The starting design is a 120-residue nanobody (VHH) set against a bacterial YCII-related domain-containing protein. No experimental measurements are involved, and all structures and binding effects are computational predictions.

Target: MPFMVLAYDGKDAEAPVRRQGARPAHFARVAPEAESGRLLIGGPLTDADGRMIGSMMVLDLPDEAAVHAWLADDPYVRQEVWKDISILPFQVAPLKYRPLSTG

Starting design: EVQLVESGGGLVQAGGSLRLSCAASGFTFSLDAMTWYRQAPGKEREWVAAISSSGDTNYADSVKGRFTISRDNSKNTVYLQMNSLKPEDTAVYYCNVFLYKEKHKFRLYWGQGTQVTVSS

Backbone model:
Amino acid sequence: MPFMVLAYDGKDAEAPVRRQGARPAHFARVAPEAESGRLLIGGPLTDADGRMIGSMMVLDLPDEAAVHAWLADDPYVRQEVWKDISILPFQVAPLKYRPLSTG
Amino acid sequence: EVQLVESGGGLVQAGGSLRLSCAASGFTFSLDAMTWYRQAPGKEREWVAAISSSGDTNYADSVKGRFTISRDNSKNTVYLQMNSLKPEDTAVYYCNVFLYKEKHKFRLYWGQGTQVTVSS
Repeated sequence: MPFMVLAYDGKDAEAPVRRQGARPAHFARVAPEAESGRLLIGGPLTDADGRMIGSMMVLDLPDEAAVHAWLADDPYVRQEVWKDISILPFQVAPLKYRPLSTG
Repeated sequence: EVQLVESGGGLVQAGGSLRLSCAASGFTFSLDAMTWYRQAPGKEREWVAAISSSGDTNYADSVKGRFTISRDNSKNTVYLQMNSLKPEDTAVYYCNVFLYKEKHKFRLYWGQGTQVTVSS
């Protein structure tokens, strides 16, 4: 079942440095999760100046406990990037979504 | 004022055992997932074991069968029983908790770590 996850970074001055340092490992981890379908969509949240302040993702996992386990092994948790996390059951509206362009 | 304090680390010979504790304070009784991580010198922090609020456990392959995670909710404490220790288990061990703030919202907290050293 889908879960929507909002994961906000720490608010300390070092938080952007921690995200930048962990980002290659995070991307390497989530790429196969997108291929498998466990990660349906995801990306950084940005403020008005384009600075990354968190992440949003939709995970297709059996239950909330599986979401916690999935998050616990993410480089952004292991390296203290994400500090505040919301996990909500999510339902995909049955629409014909256009694929997003990949840069 | 949430605080996590790890204890129980130390020096032990290969094949030995240690029991780590992580006591959480400064909050209400709404701890969710509690997790142990470790970080060896020169390596990235890695996940070791987790226990859910319902008591379901999960382990990294490298520690399965040797480590046991448990929790005592009356003491807000998570434990890691480490048996058959190997030199490769040498690391600083960190406790992490998902603290339930309100419906569907969690804040992550980390302890300062406890050193485990396994000599051959």

Residues are numbered sequentially along each chain, not by an antibody scheme. The binder's CDR3 runs alongside a target strand, with H104, F106 and L108 making backbone hydrogen bonds to target I87, I85 and K83, respectively. Binder K101 and R107 form salt bridges with target D84, while F98 and F106 lie against H68 on a target helix. In CDR1, D32 hydrogen-bonds to H68 but sits near the like-charged target E64. The framework also takes part: Y37, R45, W47 and W110 meet the target between A72 and E80. Each trial mutates the running best, initially this design.

In trial 1, R107->Y is predicted to weaken affinity greatly. The CDR3 arginine lies against target D84 and pairs with its carboxylate, a charge that tyrosine cannot complement. The variant has no reliable modelled placement, so loss of this salt bridge is a likely but inferred cause.

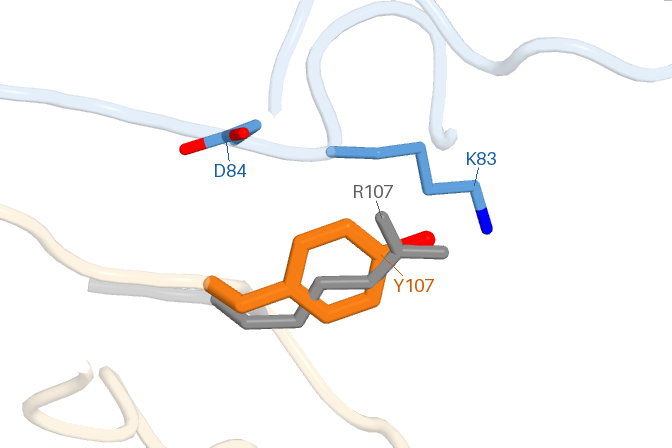
R107->Y beside target K83 and D84, with the old side chain gray, the new one orange and target residues blue. Each close-up shows one of several predicted models, with close polar atoms joined by dashes; the text follows the consensus of the predictions, so the two can differ.

If D32->L/A33->I/K101->Y/H104->T is introduced in trial 2, predicted binding becomes much weaker. In CDR1, the mutations remove the D32 hydrogen bond to target H68 and add bulk beside that residue. In CDR3, they remove the K101 salt bridge and the histidine that meets target I87 and L88. No convincing complex emerges, and the individual effects cannot be separated.

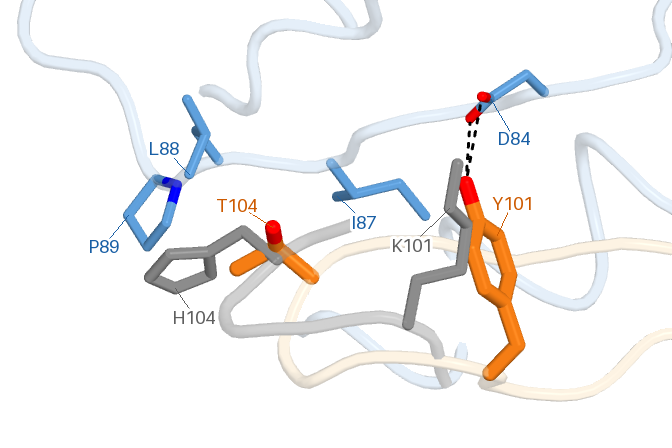
H104->T and K101->Y with target D84, I87, L88 and P89.

With H104->Q alone in trial 3, the binder's predicted hold loosens sharply. Beyond its backbone pairing, the histidine makes another hydrogen bond to the target I87 backbone and rests against L88. Glutamine can also hydrogen-bond, but it is flexible and has no flat ring. The variant's placement is uncertain, yet the result suggests that polarity alone is insufficient here.

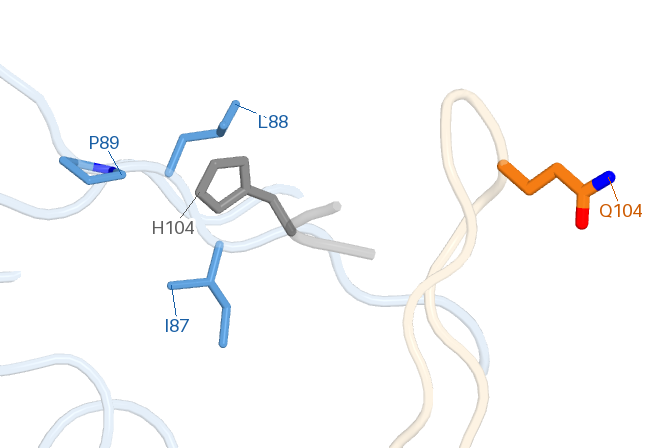
H104->Q laid onto the earlier design's pose, near target I87, L88 and P89.

The K101->L variant of trial 4 is predicted to enhance affinity and becomes the running best. Leucine gives up the salt bridge and only grazes target D84. Elsewhere, binder F98 gains contact with target L71 and V77, and R107 with K83, while D32 loses its hydrogen bond to H68. The lysine may be dispensable because R107 already pairs with D84, and the benefit may come from closer nonpolar packing nearby.

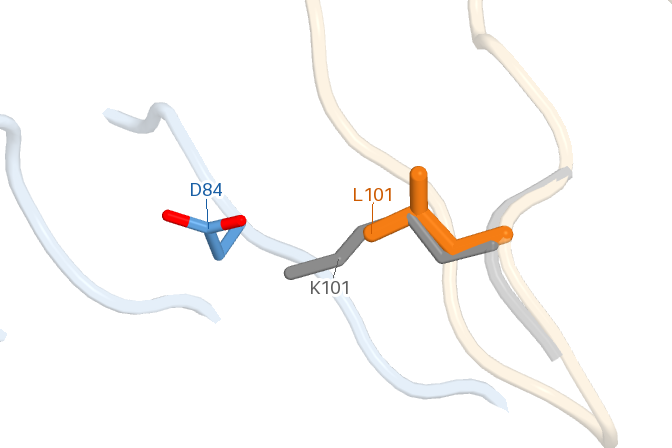
K101->L beside target D84.

In trial 5, F98->A/H104->Y/K105->R/F106->N leaves the predicted hold far looser than that of the running best, with no dependable binding arrangement. Two phenylalanines that together cover target H68, L71, V77, I85 and I87 give way to smaller residues. H104, already sensitive alone, is replaced too, as is the lightly engaged K105. Lost nonpolar surface could contribute, but no mutation is isolated.

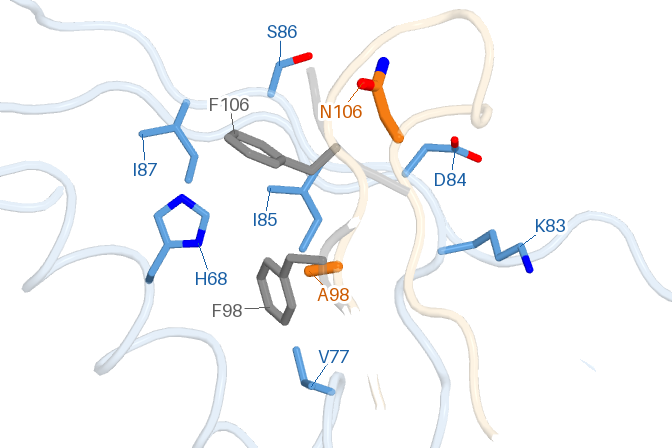
F98->A and F106->N laid onto the earlier design's pose, with target H68, V77 and K83 through I87.

D32->V, in trial 6, weakens predicted affinity. Neither aspartate nor valine keeps a persistent target contact at this CDR1 position in this background. Binder F98 shifts, gaining target A72 and losing I85, but the contacts offer no clear explanation for the decline.

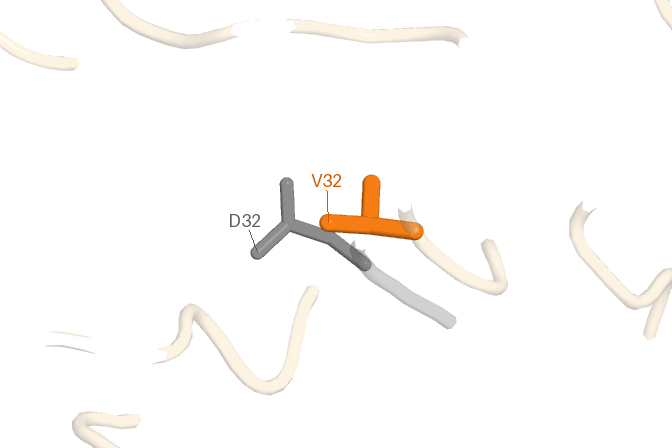
D32->V, with no target residue close enough to be drawn.

If Y100->R is introduced in trial 7, binding is predicted to improve, and the mutation is carried forward alongside L101. The CDR3 tyrosine has no stable target contact, whereas the long, positive arginine reaches a salt bridge with target E64. This pairing probably accounts for the gain. Binder A33 also settles against H68, although D32 again approaches E64 and F98 loses V77.

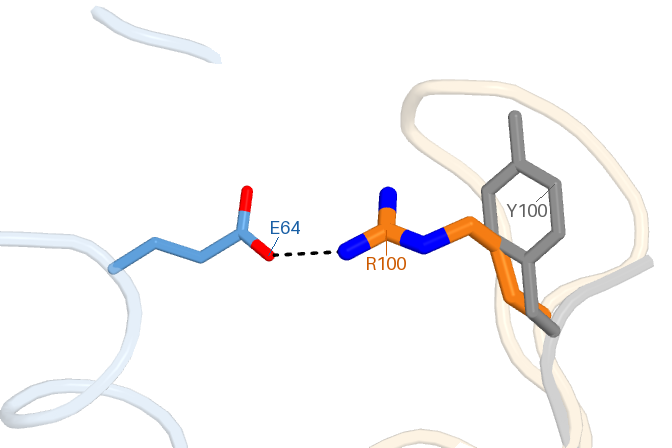
Y100->R beside target E64.

With L108->I in trial 8, the predicted hold stays about the same, and leucine is retained. Isoleucine preserves the backbone bonds to target K83 and the nonpolar contacts with V77 and I85, adding contact with W82 and K83. Meanwhile, binder F98 loses I85 and R107 lies less closely against D84. The site appears to accept either aliphatic shape at this size.

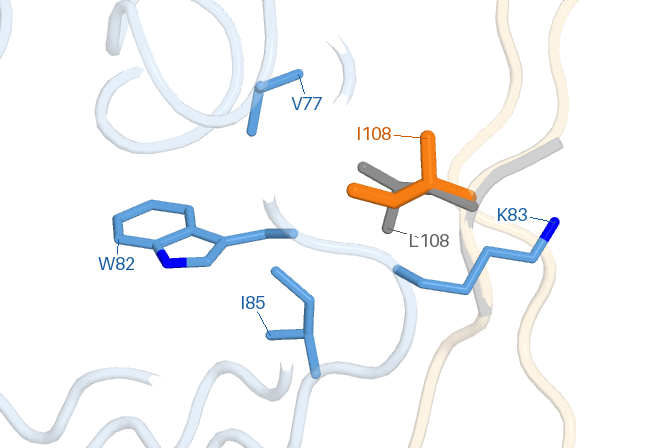
L108->I among target V77, W82, K83 and I85.

The F98->I variant of trial 9 is affinity-neutral in the prediction and is not kept. Phenylalanine at this CDR3 position reaches target H68, L71 and I85, while isoleucine reaches only H68. Binder A33 also loses its H68 contact. The aromatic ring therefore seems unnecessary, despite its wider reach.

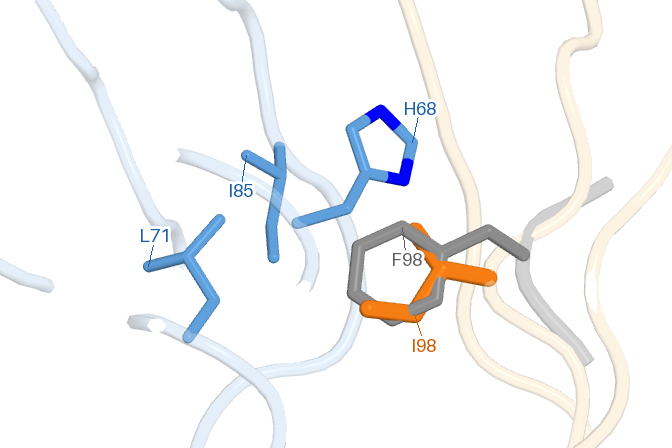
F98->I with target H68, L71 and I85.

In trial 10, T35->V leaves the predicted hold much as it was, so the running best stands. The CDR1 threonine only brushes target A72, and the similarly sized valine makes no lasting contact. Binder R45 gains contact with target R78 and F98 with V77, while A33 leaves H68 and D32 moves away from E64. The hydroxyl evidently contributes little.

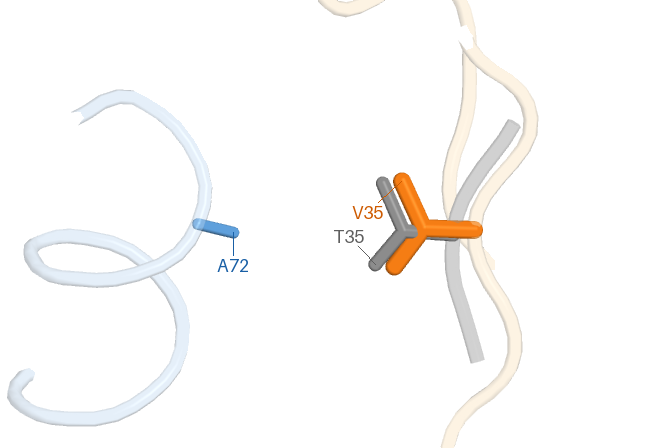
T35->V near target A72.

F106->V, in trial 11, has little effect on predicted affinity and is not adopted. Valine gives up the ring's contacts with target H68 and I87, but keeps the backbone bond to I85 and nestles against that residue. Binder F98 gains A72 and V77, and K105 gains D84, while A33 and Y37 each lose packing. Preserved strand pairing may be why a smaller side chain is tolerated.

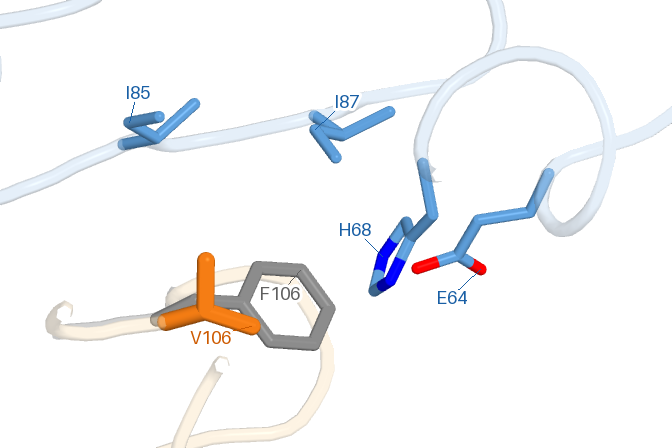
F106->V with target E64, H68, I85 and I87.

If D32->V is introduced again in trial 12, now with R100 present, predicted binding stays about the same, and aspartate is retained. Valine removes the negative charge near target E64 but makes no steady contact of its own. Binder R45 and F98 gain packing while A33 loses it. Relief of repulsion might offset the cost seen in trial 6, but valine helps in neither background.

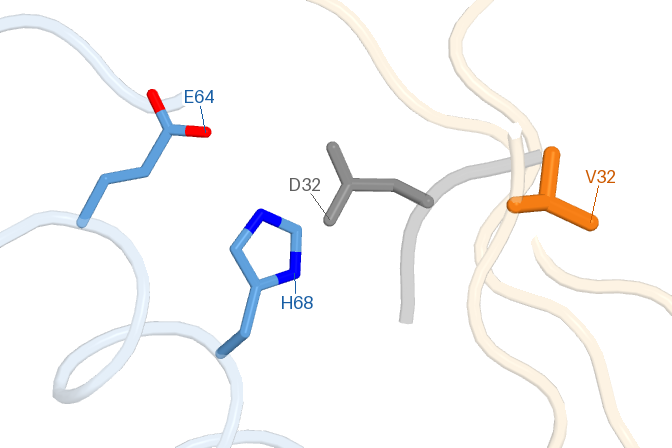
D32->V near target E64 and H68.

With F98->Y/R100->Y/F106->Y/L108->P in trial 13, the predicted hold loosens greatly, and the binder finds no well-defined position. The mutations add hydroxyls to two interface rings and remove the salt bridge to target E64. Proline also lacks the amide hydrogen that position 108 could donate to the target K83 backbone. Disrupted strand pairing is plausible, though not separable from the other changes.

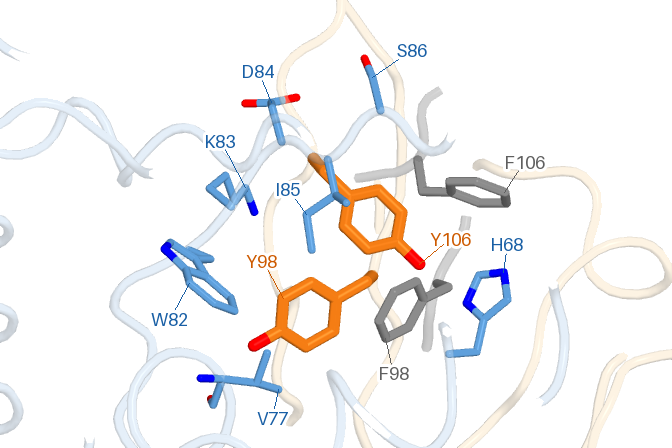
F106->Y and F98->Y laid onto the earlier design's pose, with target H68, V77 and W82 through S86.

The single F106->Y variant of trial 14 is predicted to be affinity-neutral and is set aside. Tyrosine keeps the contacts with target H68 and I87 and the backbone bond to I85. It adds a hydrogen bond to E64, but binder R100 loses its salt bridge there and D32 moves away. One polar partner for E64 seems simply to replace another. This mutation alone thus does not account for trial 13.

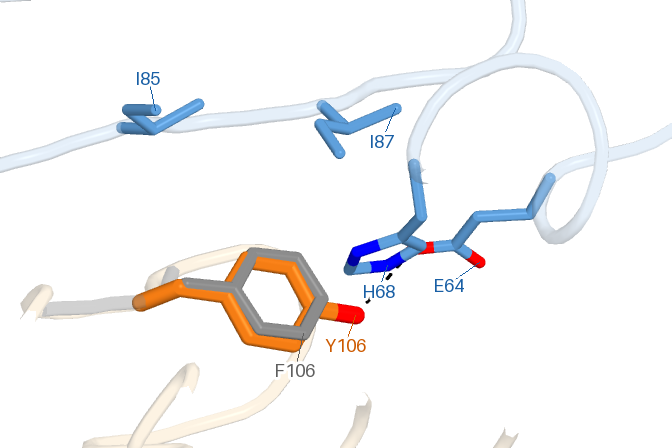
F106->Y with target E64, H68, I85 and I87.

In trial 15, T35->V/F98->L/F106->P/L108->V leaves the predicted hold far looser, without a trustworthy model of the complex. The side chains at 98 and 108 shrink beside target I85, and proline at 106 cannot donate a backbone hydrogen bond to that residue. Since V35 is tolerated alone, as is valine at 106, proline is a reasonable suspect, but the combination does not prove it.

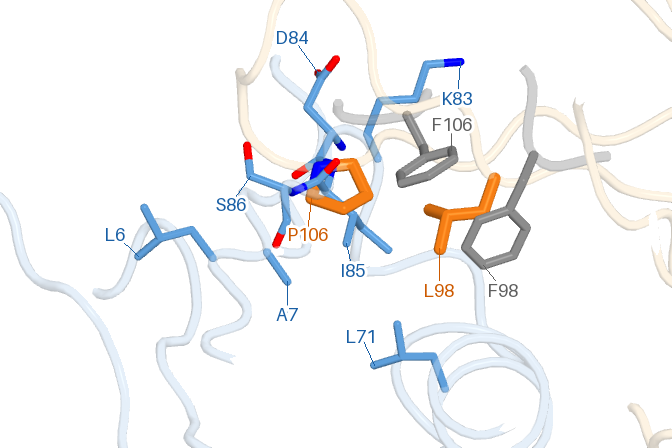
F98->L and F106->P laid onto the earlier design's pose, with target L6, A7, L71 and K83 through S86.

L108->W, in trial 16, greatly weakens predicted affinity. Leucine fits against target V77 and I85 while its backbone pairs with K83. No reliable placement is found for the tryptophan variant. Given that isoleucine is tolerated, the bulky indole probably overfills this space and disturbs the adjoining strand pairing.

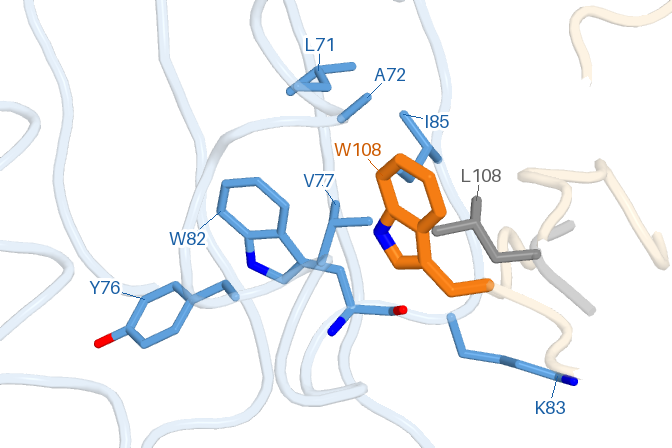
L108->W laid onto the earlier design's pose, among target L71, A72, Y76, V77, W82, K83 and I85.

If L31->I/A33->L/F98->L/K103->E is introduced in trial 17, predicted binding improves, and all four mutations are kept. L33 presents a larger nonpolar side chain to target H68, while L98 keeps H68 but gives up L71 and I85. Binder F106 gains contact with I85, and Y37 and R107 lose packing on A72 and D84, respectively. Positions 31 and 103 have no sustained target contact before or after. Repacking around H68 may explain the gain, but no single mutation can be credited.

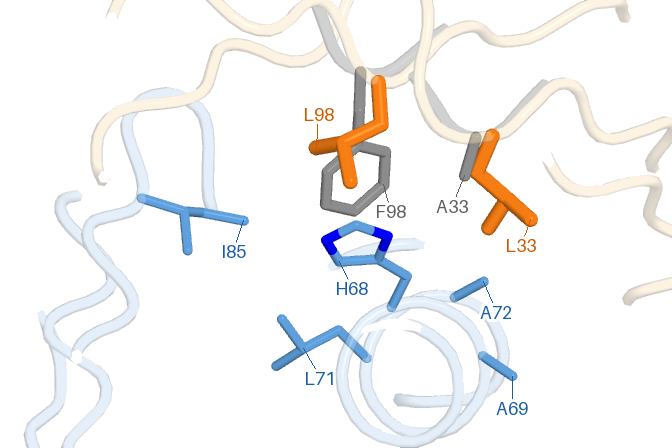
F98->L and A33->L with target H68, A69, L71, A72 and I85.

The best design overall carries L31->I/A33->L/F98->L/Y100->R/K101->L/K103->E. It is predicted to bind far better than the start, and its interface is modelled with confidence.

Final design: EVQLVESGGGLVQAGGSLRLSCAASGFTFSIDLMTWYRQAPGKEREWVAAISSSGDTNYADSVKGRFTISRDNSKNTVYLQMNSLKPEDTAVYYCNVLLRLEEHKFRLYWGQGTQVTVSS

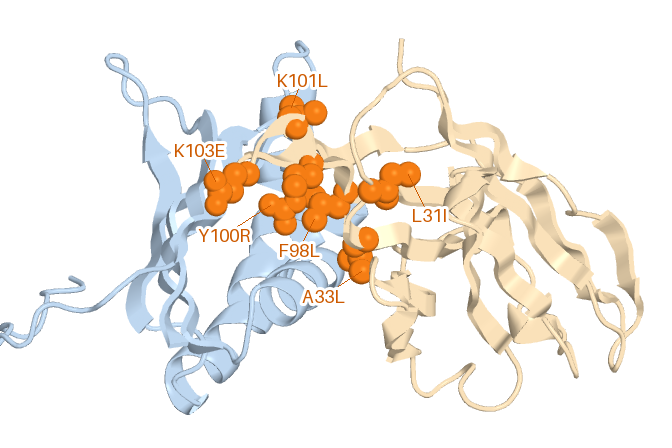
The whole final complex, with the target pale blue, the binder pale orange and side chains that differ from the start as orange spheres.

For this target, the predictions favor a CDR3 whose positions 104, 106 and 108 pair through their backbones with target I87, I85 and K83. They favor histidine at 104, allow phenylalanine, tyrosine or valine at 106, and call for a medium aliphatic residue, leucine or isoleucine, at 108. Arginines at 100 and 107 complement target E64 and D84, whereas leucine does better at 101 than a second positive partner for D84. Nonpolar side chains at 33 and 98 suit target H68, and 98 need not be aromatic. Framework Y37, R45, W47 and W110 cover target A72 through E80 in the final model, although they are never varied.

The predictions argue against glutamine at 104, tyrosine at 107 and tryptophan at 108, and show no benefit from valine at 32. Proline at 106 or 108 is also best avoided, on chemical grounds and on the weaker evidence of combined mutations.